A binder at this site faces mixed chemistry: helices that set greasy side chains among charged ones, next to a strand whose backbone offers hydrogen bonds. The target is a bacterial YCII-related domain-containing protein, and the binder is a nanobody, numbered sequentially along its chain. All structures and binding effects here are inferred by computation, not observed.

Target: MKKQFVVFYFMKKEPEKIQKVVPSHVEYWKKRNLKKYMGGPFSDRSGGLITFEAENIEGATKIIMNDPFALENLIGNKWIKEWIVEHK

Starting nanobody: EVQLVESGGGLVQPGGSLRLSCAASDYLSNDWYVGWYRQAPGKGREFVAAIVGEDNTDYADSVKGRFTISRDNSKNTVYLQMNSLRAEDTAVYYCAAVYVYNINRDYWGQGTQVTVSS

Predicted complex (target, then binder):
Amino acid sequence: MKKQFVVFYFMKKEPEKIQKVVPSHVEYWKKRNLKKYMGGPFSDRSGGLITFEAENIEGATKIIMNDPFALENLIGNKWIKEWIVEHK
Amino acid sequence: EVQLVESGGGLVQPGGSLRLSCAASDYLSNDWYVGWYRQAPGKGREFVAAIVGEDNTDYADSVKGRFTISRDNSKNTVYLQMNSLRAEDTAVYYCAAVYVYNINRDYWGQGTQVTVSS
Repeated sequence: MKKQFVVFYFMKKEPEKIQKVVPSHVEYWKKRNLKKYMGGPFSDRSGGLITFEAENIEGATKIIMNDPFALENLIGNKWIKEWIVEHK
Repeated sequence: EVQLVESGGGLVQPGGSLRLSCAASDYLSNDWYVGWYRQAPGKGREFVAAIVGEDNTDYADSVKGRFTISRDNSKNTVYLQMNSLRAEDTAVYYCAAVYVYNINRDYWGQGTQVTVSS
């Protein structure tokens, strides 16, 4: 049974490099087409939040480590947690 | 802190083979992701292969069937066996490691050059 993961991240202070990588980052997440995916930057664009289904933490880690932002060493801090979505 | 040292790069003819090593300064348990990435001049860094634990592997489509990632816990080393090498495999190859329960700190090596040329 697949699980929901949440990644919370902040970018390094490299706005020119980040702007060049944004198209690859957007394309990466579109191409993966993950179930229950939501993602986007915070309003101040300091970082963002991404949530998606993966089989386990190992699979979720593989997905994050292939994000162009991670590949280009543009993420300052990042965290991943399994999220138990409640309807109450 | 984990330090990673890549080795095994070099010059090889098309169709040839190389084995890259990524030696870690600390024991990496089965909850560690270790990946190989590569960067050719003028291009962005791209994923090549990854292993979590002993045998949970993943490969880029461009290297499936030619490259094999493996792990030797007794030597605290992850290998990338590269067969049937092509000119487009020419790049600096980096290894990276991260603990899956705390991905805040990822570790990267300095890279090893692989050149595939006639």

Substitutions are always in the nanobody. Each mutant is built on, and compared with, the working design, the best so far.

## Mutant 1

Q: Does Tyr33Lys + Val100Ala do anything to predicted binding?

A: Yes, it weakens it greatly, and no reliable pose emerges. Tyr33 in CDR1 normally lies against target Thr61, Lys62 and Met65, and Val100 in CDR3 against Ile57 and Thr61. Lysine may be repelled by Lys62, while alanine offers less nonpolar surface.

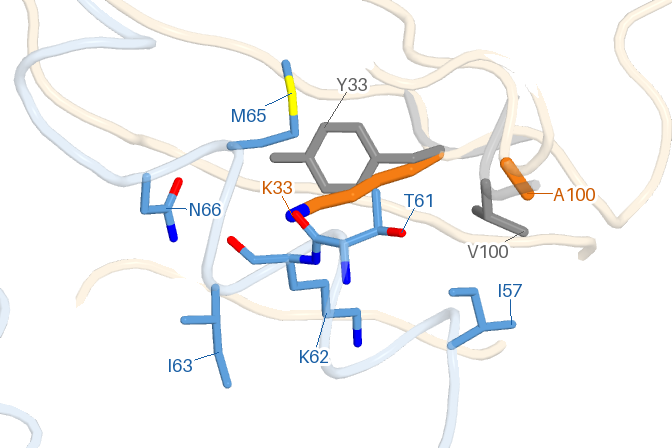
Tyr33Lys + Val100Ala laid onto the earlier pose near target Ile57, Thr61, Lys62 and Met65, with old side chains gray, new ones orange and target residues blue. Dashes in these pictures mark polar contacts in a single prediction; the description keeps to bonds found in a majority of the models.

## Mutant 2

Q: Does Thr57Glu + Val98Met compromise predicted binding?

A: Yes, severely. Thr57 in CDR2 only grazes target Lys62, whereas Val98 in CDR3 rests on target Met65. The mutant cannot be placed with confidence, but a longer residue 98 might crowd that contact.

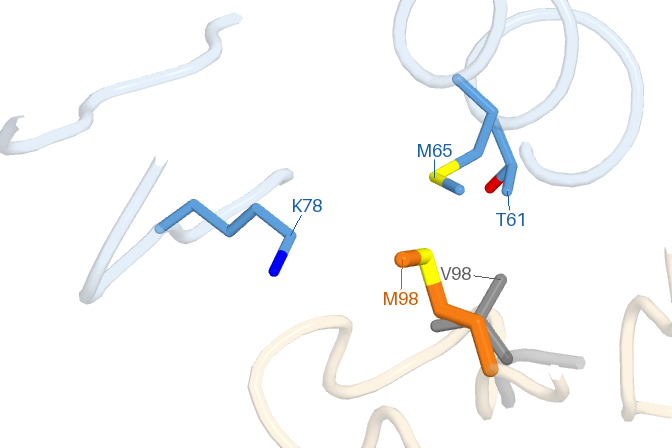
Val98Met near target Thr61, Met65 and Lys78.

## Mutant 3

Q: Is Val100Tyr + Asn104Gln predicted to improve on the working design?

A: No, it is a long step backward, with no dependable pose. Asn104 in CDR3 normally hydrogen-bonds to target Asn77 and the Lys78 backbone. Glutamine keeps an amide, but tyrosine may be too bulky for valine's place on the helix.

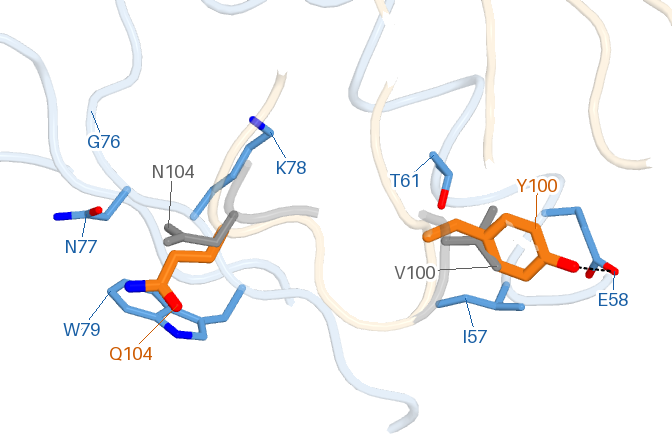
Val100Tyr + Asn104Gln near target Ile57, Thr61, Asn77 and Lys78.

## Mutant 4

Q: Is Tyr101Ile + Asn104His modelled as a stronger binder or a weaker one?

A: A much weaker one. Tyr101 in CDR3 covers target Ile57; isoleucine leaves it, as does Val100. His104 trades target Asn77 and Trp79 for Ile80, and framework Tyr37 loses its hydrogen bond to the target's Met65 backbone. New contacts elsewhere apparently cannot compensate.

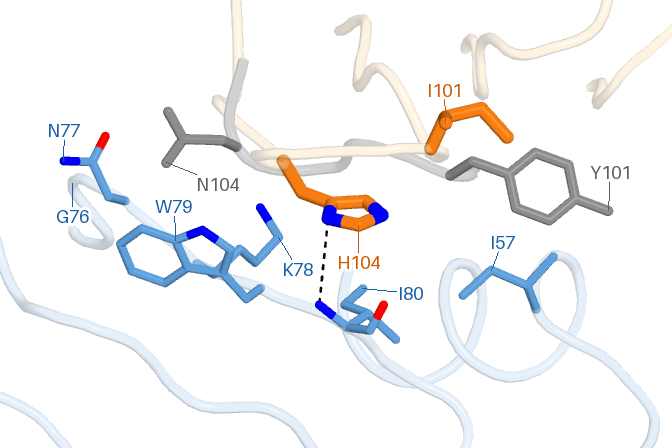
Tyr101Ile + Asn104His near target Ile57, Asn77, Lys78 and Ile80.

## Mutant 5

Q: Going by the predictions, would I regret ordering Tyr101Met + Asp106Tyr?

A: Probably; binding gets far worse, and the pose is uncertain. The mutant removes both the ring on target Ile57 and the CDR3 carboxylate that forms a salt bridge with target Lys78. Either loss could matter.

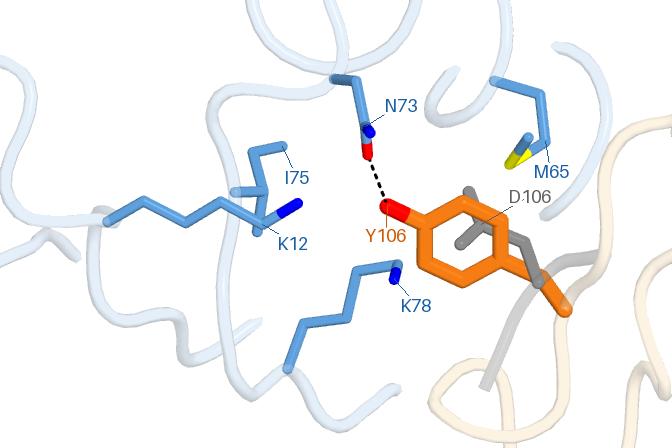
Asp106Tyr near target Met65, Asn73 and Lys78.

## Mutant 6

Q: Does Tyr33Phe + Asp106Gln affect computed binding?

A: Yes, it weakens it. Phe33 keeps tyrosine's packing partners, but neutral Gln106, which also touches target Met65, reduces the Lys78 salt bridge to a hydrogen bond. Nanobody Tyr37, Ile103 and Asn104 each lose a hydrogen bond too.

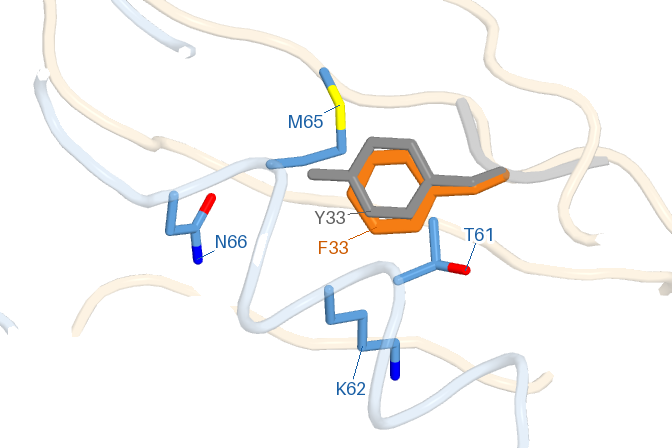
Tyr33Phe near target Thr61, Lys62, Met65 and Asn66.

## Mutant 7

Q: Does Val52Leu + Tyr101Leu compromise expected binding?

A: Yes, badly, leaving no trustworthy pose. Val52 in CDR2 normally leans on target Glu58, and Tyr101 on target Ile57. Both leucines are hydrophobic, so shape may be the difficulty.

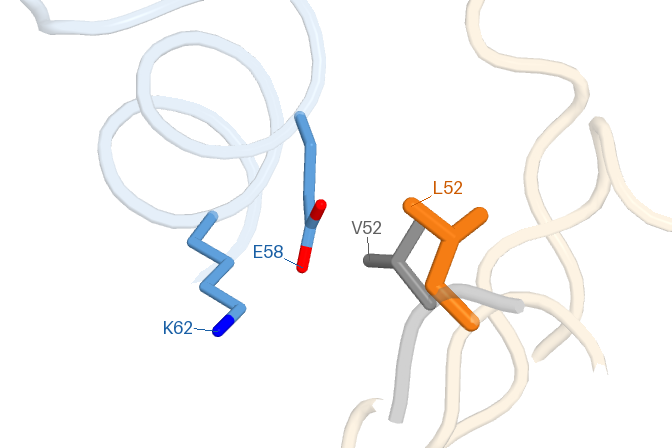
Val52Leu near target Glu58 and Lys62.

## Mutant 8

Q: Is Tyr33Met + Asn104Val a predicted improvement?

A: No, a step backward. Met33 touches the same helix residues as tyrosine. Val104 keeps the backbone pairing with target Lys78, but its side chain cannot hydrogen-bond, and it leaves Asn77 and Trp79 for Lys78 and Ile80. Nanobody Tyr37 and Asn56 also lose hydrogen bonds.

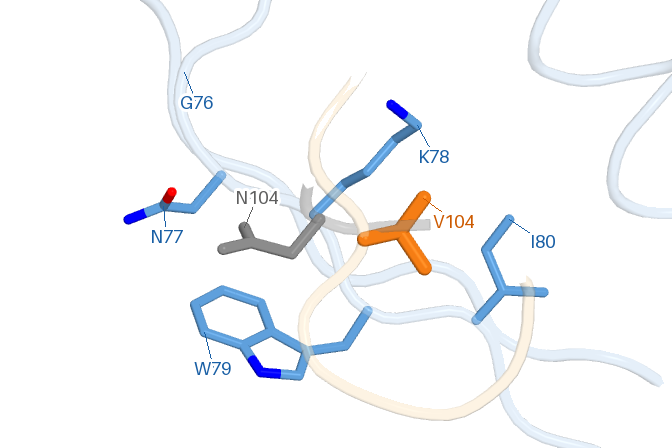
Asn104Val near target Asn77, Lys78, Trp79 and Ile80.

## Mutant 9

Q: Is Val52Ile + Asn104Gln expected to bind more strongly or more weakly?

A: More strongly, and it becomes the working design. Ile52 keeps valine's branching and reaches target Lys62 as well as Glu58. The longer Gln104 hydrogen-bonds to both target Asn77 and Trp79, and framework Trp108 gains target Leu71. Since mutant 3 also carries Gln104, its trouble probably lies with Tyr100.

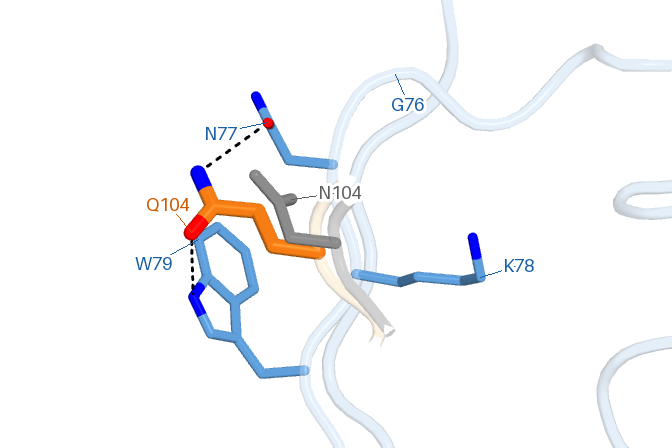
Asn104Gln near target Asn77, Lys78 and Trp79.

## Mutant 10

Q: On predicted binding, would I regret ordering Tyr101Phe + Ile103Phe?

A: Not really; it is about unchanged, and the working design stays. Phe101 only brushes target Ile57. Ile103 in CDR3 spans target Lys78, Trp79 and Ile80, whereas Phe103 sits on Asn77 and Trp79 without the backbone bond to Lys78. A new backbone bond from nanobody Asn102 to target Ile80 may offset the losses.

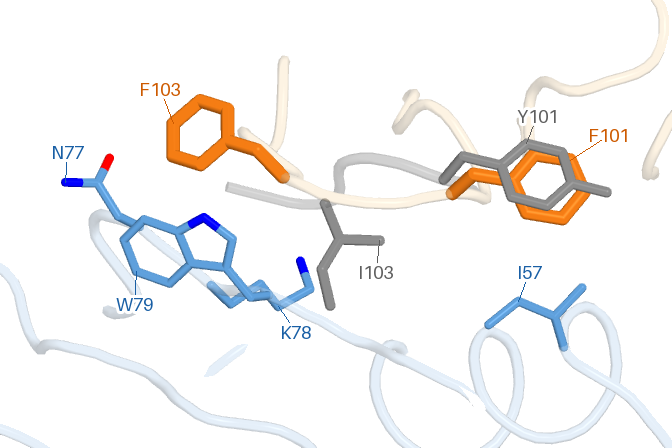
Tyr101Phe + Ile103Phe near target Ile57, Asn77 and Trp79, with the old binder laid onto the new pose.

## Mutant 11

Q: Does Val100Ile + Gln104Arg change modelled binding?

A: Yes, it strengthens it, and both substitutions carry forward. Ile100 adds target Glu58 to its contacts with Ile57 and Thr61, plausibly covering the helix better. Arg104 loses the hydrogen bond to target Trp79 but keeps glutamine's other contacts. A possibly repulsive approach of nanobody Asp31 to target Glu58 also disappears.

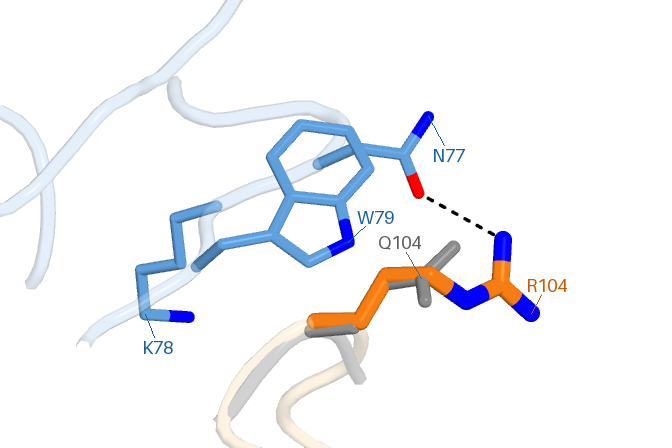
Gln104Arg near target Asn77, Lys78 and Trp79.

## Mutant 12

Q: Does Ile100Ser + Arg104Tyr compromise computed binding?

A: Yes, heavily. Small, polar Ser100 scarcely reaches target Ile57 and Thr61, while Tyr104 skims the strand and loses the backbone pairing with Lys78. CDR3 seems to loosen on helix and strand together.

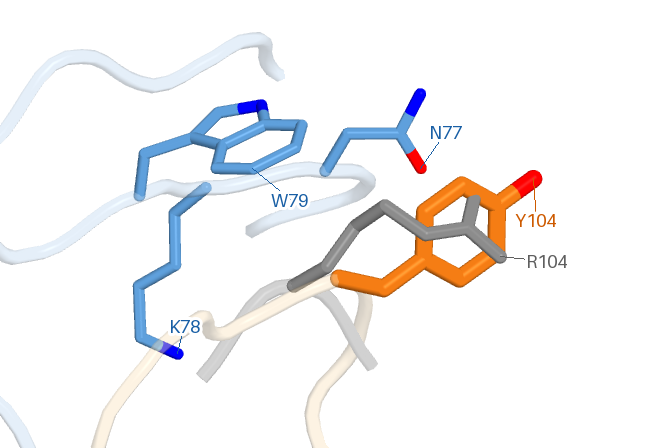
Arg104Tyr near target Asn77, Lys78 and Trp79.

## Mutant 13

Q: Should Tyr33Leu + Asn56Gln improve on the working design?

A: No, it is a large predicted step backward. Leu33 loses target Met65, and Gln56 in CDR2 exchanges asparagine's hydrogen bond to target Lys62 for packing on Glu58. Tyr37's hydrogen bond goes too, suggesting a poorer seat along the helix.

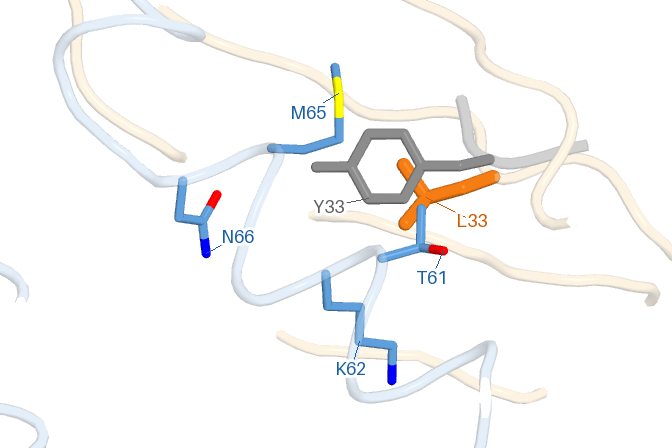
Tyr33Leu near target Thr61, Lys62 and Met65.

## Mutant 14

Q: Does Thr57Trp + Ile100Asp give a stronger or weaker predicted binder?

A: A far weaker one, with no convincing pose. Trp57 adds bulk at the interface's edge. Asp100 replaces a hydrophobic contact with a negative charge beside target Ile57 and Glu58, a likely mismatch with both.

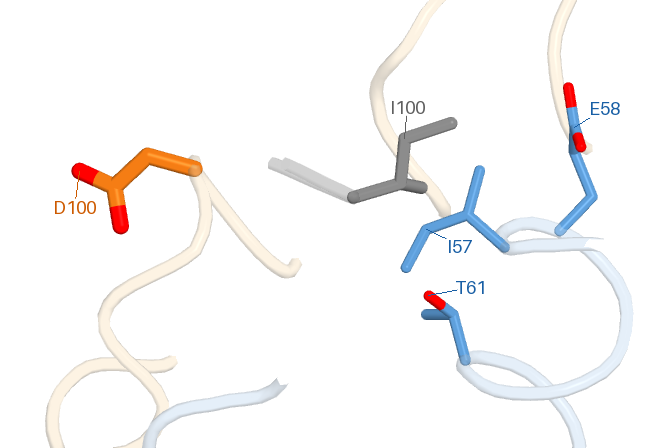
Ile100Asp laid onto the earlier pose near target Ile57, Glu58 and Thr61.

## Mutant 15

Q: Would I regret ordering Tyr33Arg + Arg105Val?

A: Probably; predicted binding falls sharply and the pose is unresolved. Arg105 in CDR3 has only a glancing contact with target Asn77 to lose. Suspicion therefore falls more on Arg33, which, like Lys33, brings positive charge near target Lys62.

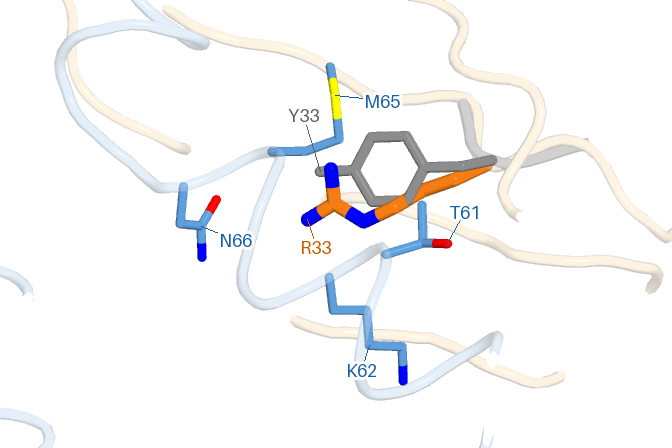
Tyr33Arg laid onto the earlier pose near target Thr61, Lys62 and Met65.

## Mutant 16

Q: Does Tyr101Leu + Arg105His alter expected binding?

A: Yes, it weakens it. Leu101 finds no lasting target contact, and His105 swaps a faint touch on target Asn77 for one on Gly76. Ile100 also leaves target Ile57, and Ile103 loses its bond to Lys78, so the ring at 101 may help position the loop.

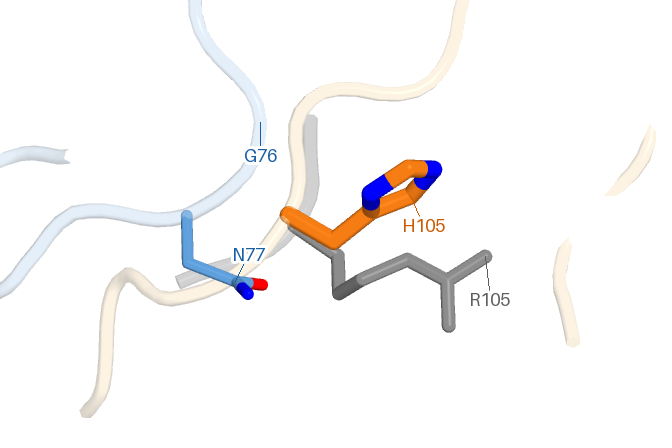
Arg105His near target Gly76 and Asn77.

## Mutant 17

Q: Does Tyr33Phe + Tyr101Phe compromise predicted binding?

A: Yes, greatly. Both rings keep their packing partners, yet Ile103 and Arg104 lose hydrogen bonds to target Lys78 and Asn77. The contacts do not explain why removing two hydroxyls costs so much. Phe101 is tolerated in mutant 10, which tentatively points to position 33.

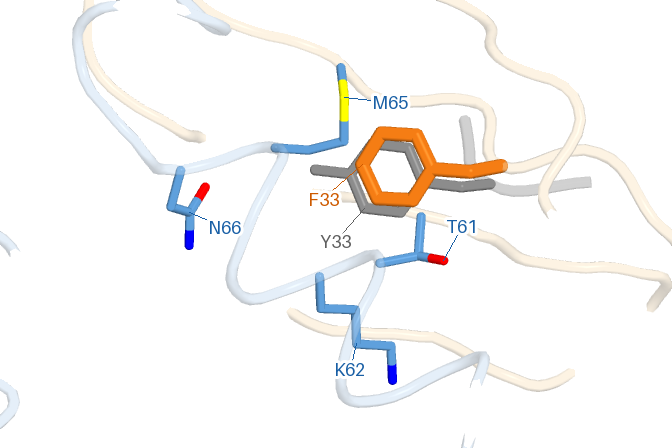
Tyr33Phe near target Thr61, Lys62 and Met65.

## Mutant 18

Q: Is Tyr99Asn + Ile103Ala a computed improvement?

A: Yes, and it becomes the working design. Neither residue at CDR3 position 99 steadily touches the target. Ala103 gives up target Trp79 but keeps the backbone bond to Lys78 and packing on Lys78 and Ile80. The contacts leave the gain unexplained, though bulk at 103 appears unnecessary.

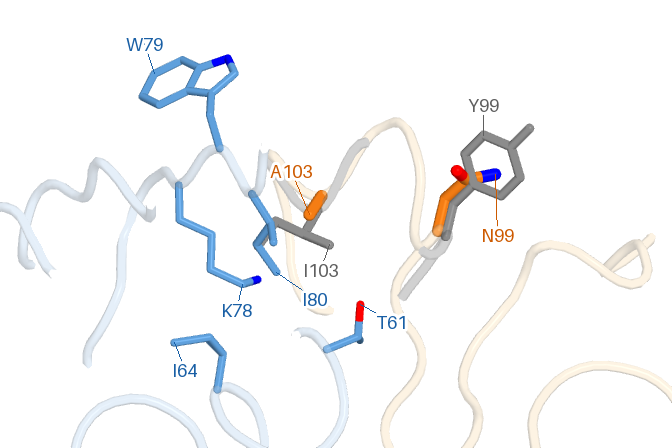
Tyr99Asn + Ile103Ala near target Lys78, Trp79 and Ile80.

## Mutant 19

Q: Is Asn56Ile + Arg104Lys a stronger or weaker binder in the model?

A: A weaker one. Lys104 reproduces arginine's current contacts, packing on target Asn77 and Trp79 and pairing backbones with Lys78. Ile56 rests on target Glu58 and cannot hydrogen-bond to Lys62, which makes it the likelier cause.

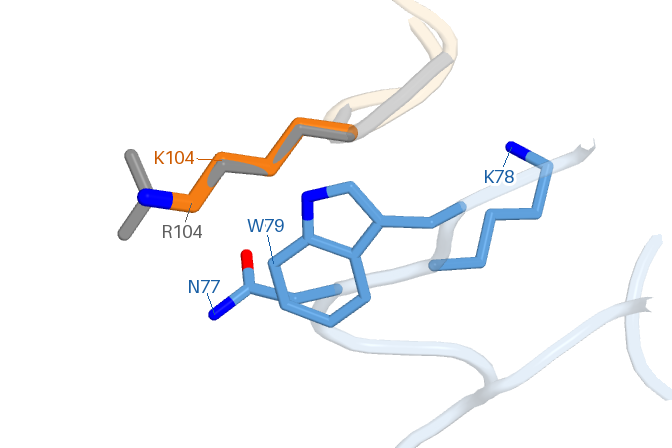
Arg104Lys near target Asn77, Lys78 and Trp79.

## The resulting design

The best design overall is mutant 18, which differs from the start by Val52Ile + Tyr99Asn + Val100Ile + Ile103Ala + Asn104Arg. Its modelled interface is confident, and it is predicted to bind far better than the starting nanobody.

Final nanobody: EVQLVESGGGLVQPGGSLRLSCAASDYLSNDWYVGWYRQAPGKGREFVAAIIGEDNTDYADSVKGRFTISRDNSKNTVYLQMNSLRAEDTAVYYCAAVNIYNARRDYWGQGTQVTVSS

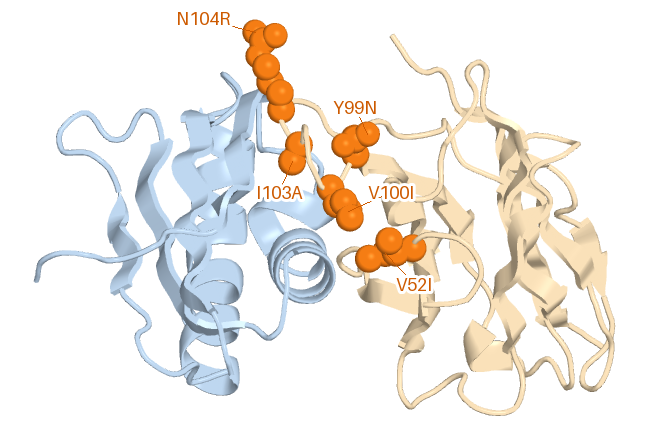
The final complex, with the target pale blue, the binder pale orange and side chains that differ from the start as orange spheres.

## What this target wants

Substitutions come in pairs, so single-position preferences are inferences. Along the target helix from Ile57 to Met65, the predictions favor Tyr33 and Val98 over Met65, isoleucines at 52 and 100, an aromatic ring at 101 near Ile57, and Asn56 hydrogen-bonded to Lys62.

At the target strand, they favor backbone bonds from 103 and 104 to Lys78, with Asp106 supplying a salt bridge. Alanine suffices at 103, while 104 suits a long polar side chain, such as arginine or glutamine, lying on Asn77 and Trp79. Framework Tyr37, Arg45, Phe47 and Trp108, never varied, complete the interface from target Met65 to Asn73.

The predictions argue against replacing Tyr33, especially with a positive charge, against small, charged or aromatic residues at 100, and against nonaromatic ones at 101. They also disfavor giving up the polar contacts of Asn56 and Asp106.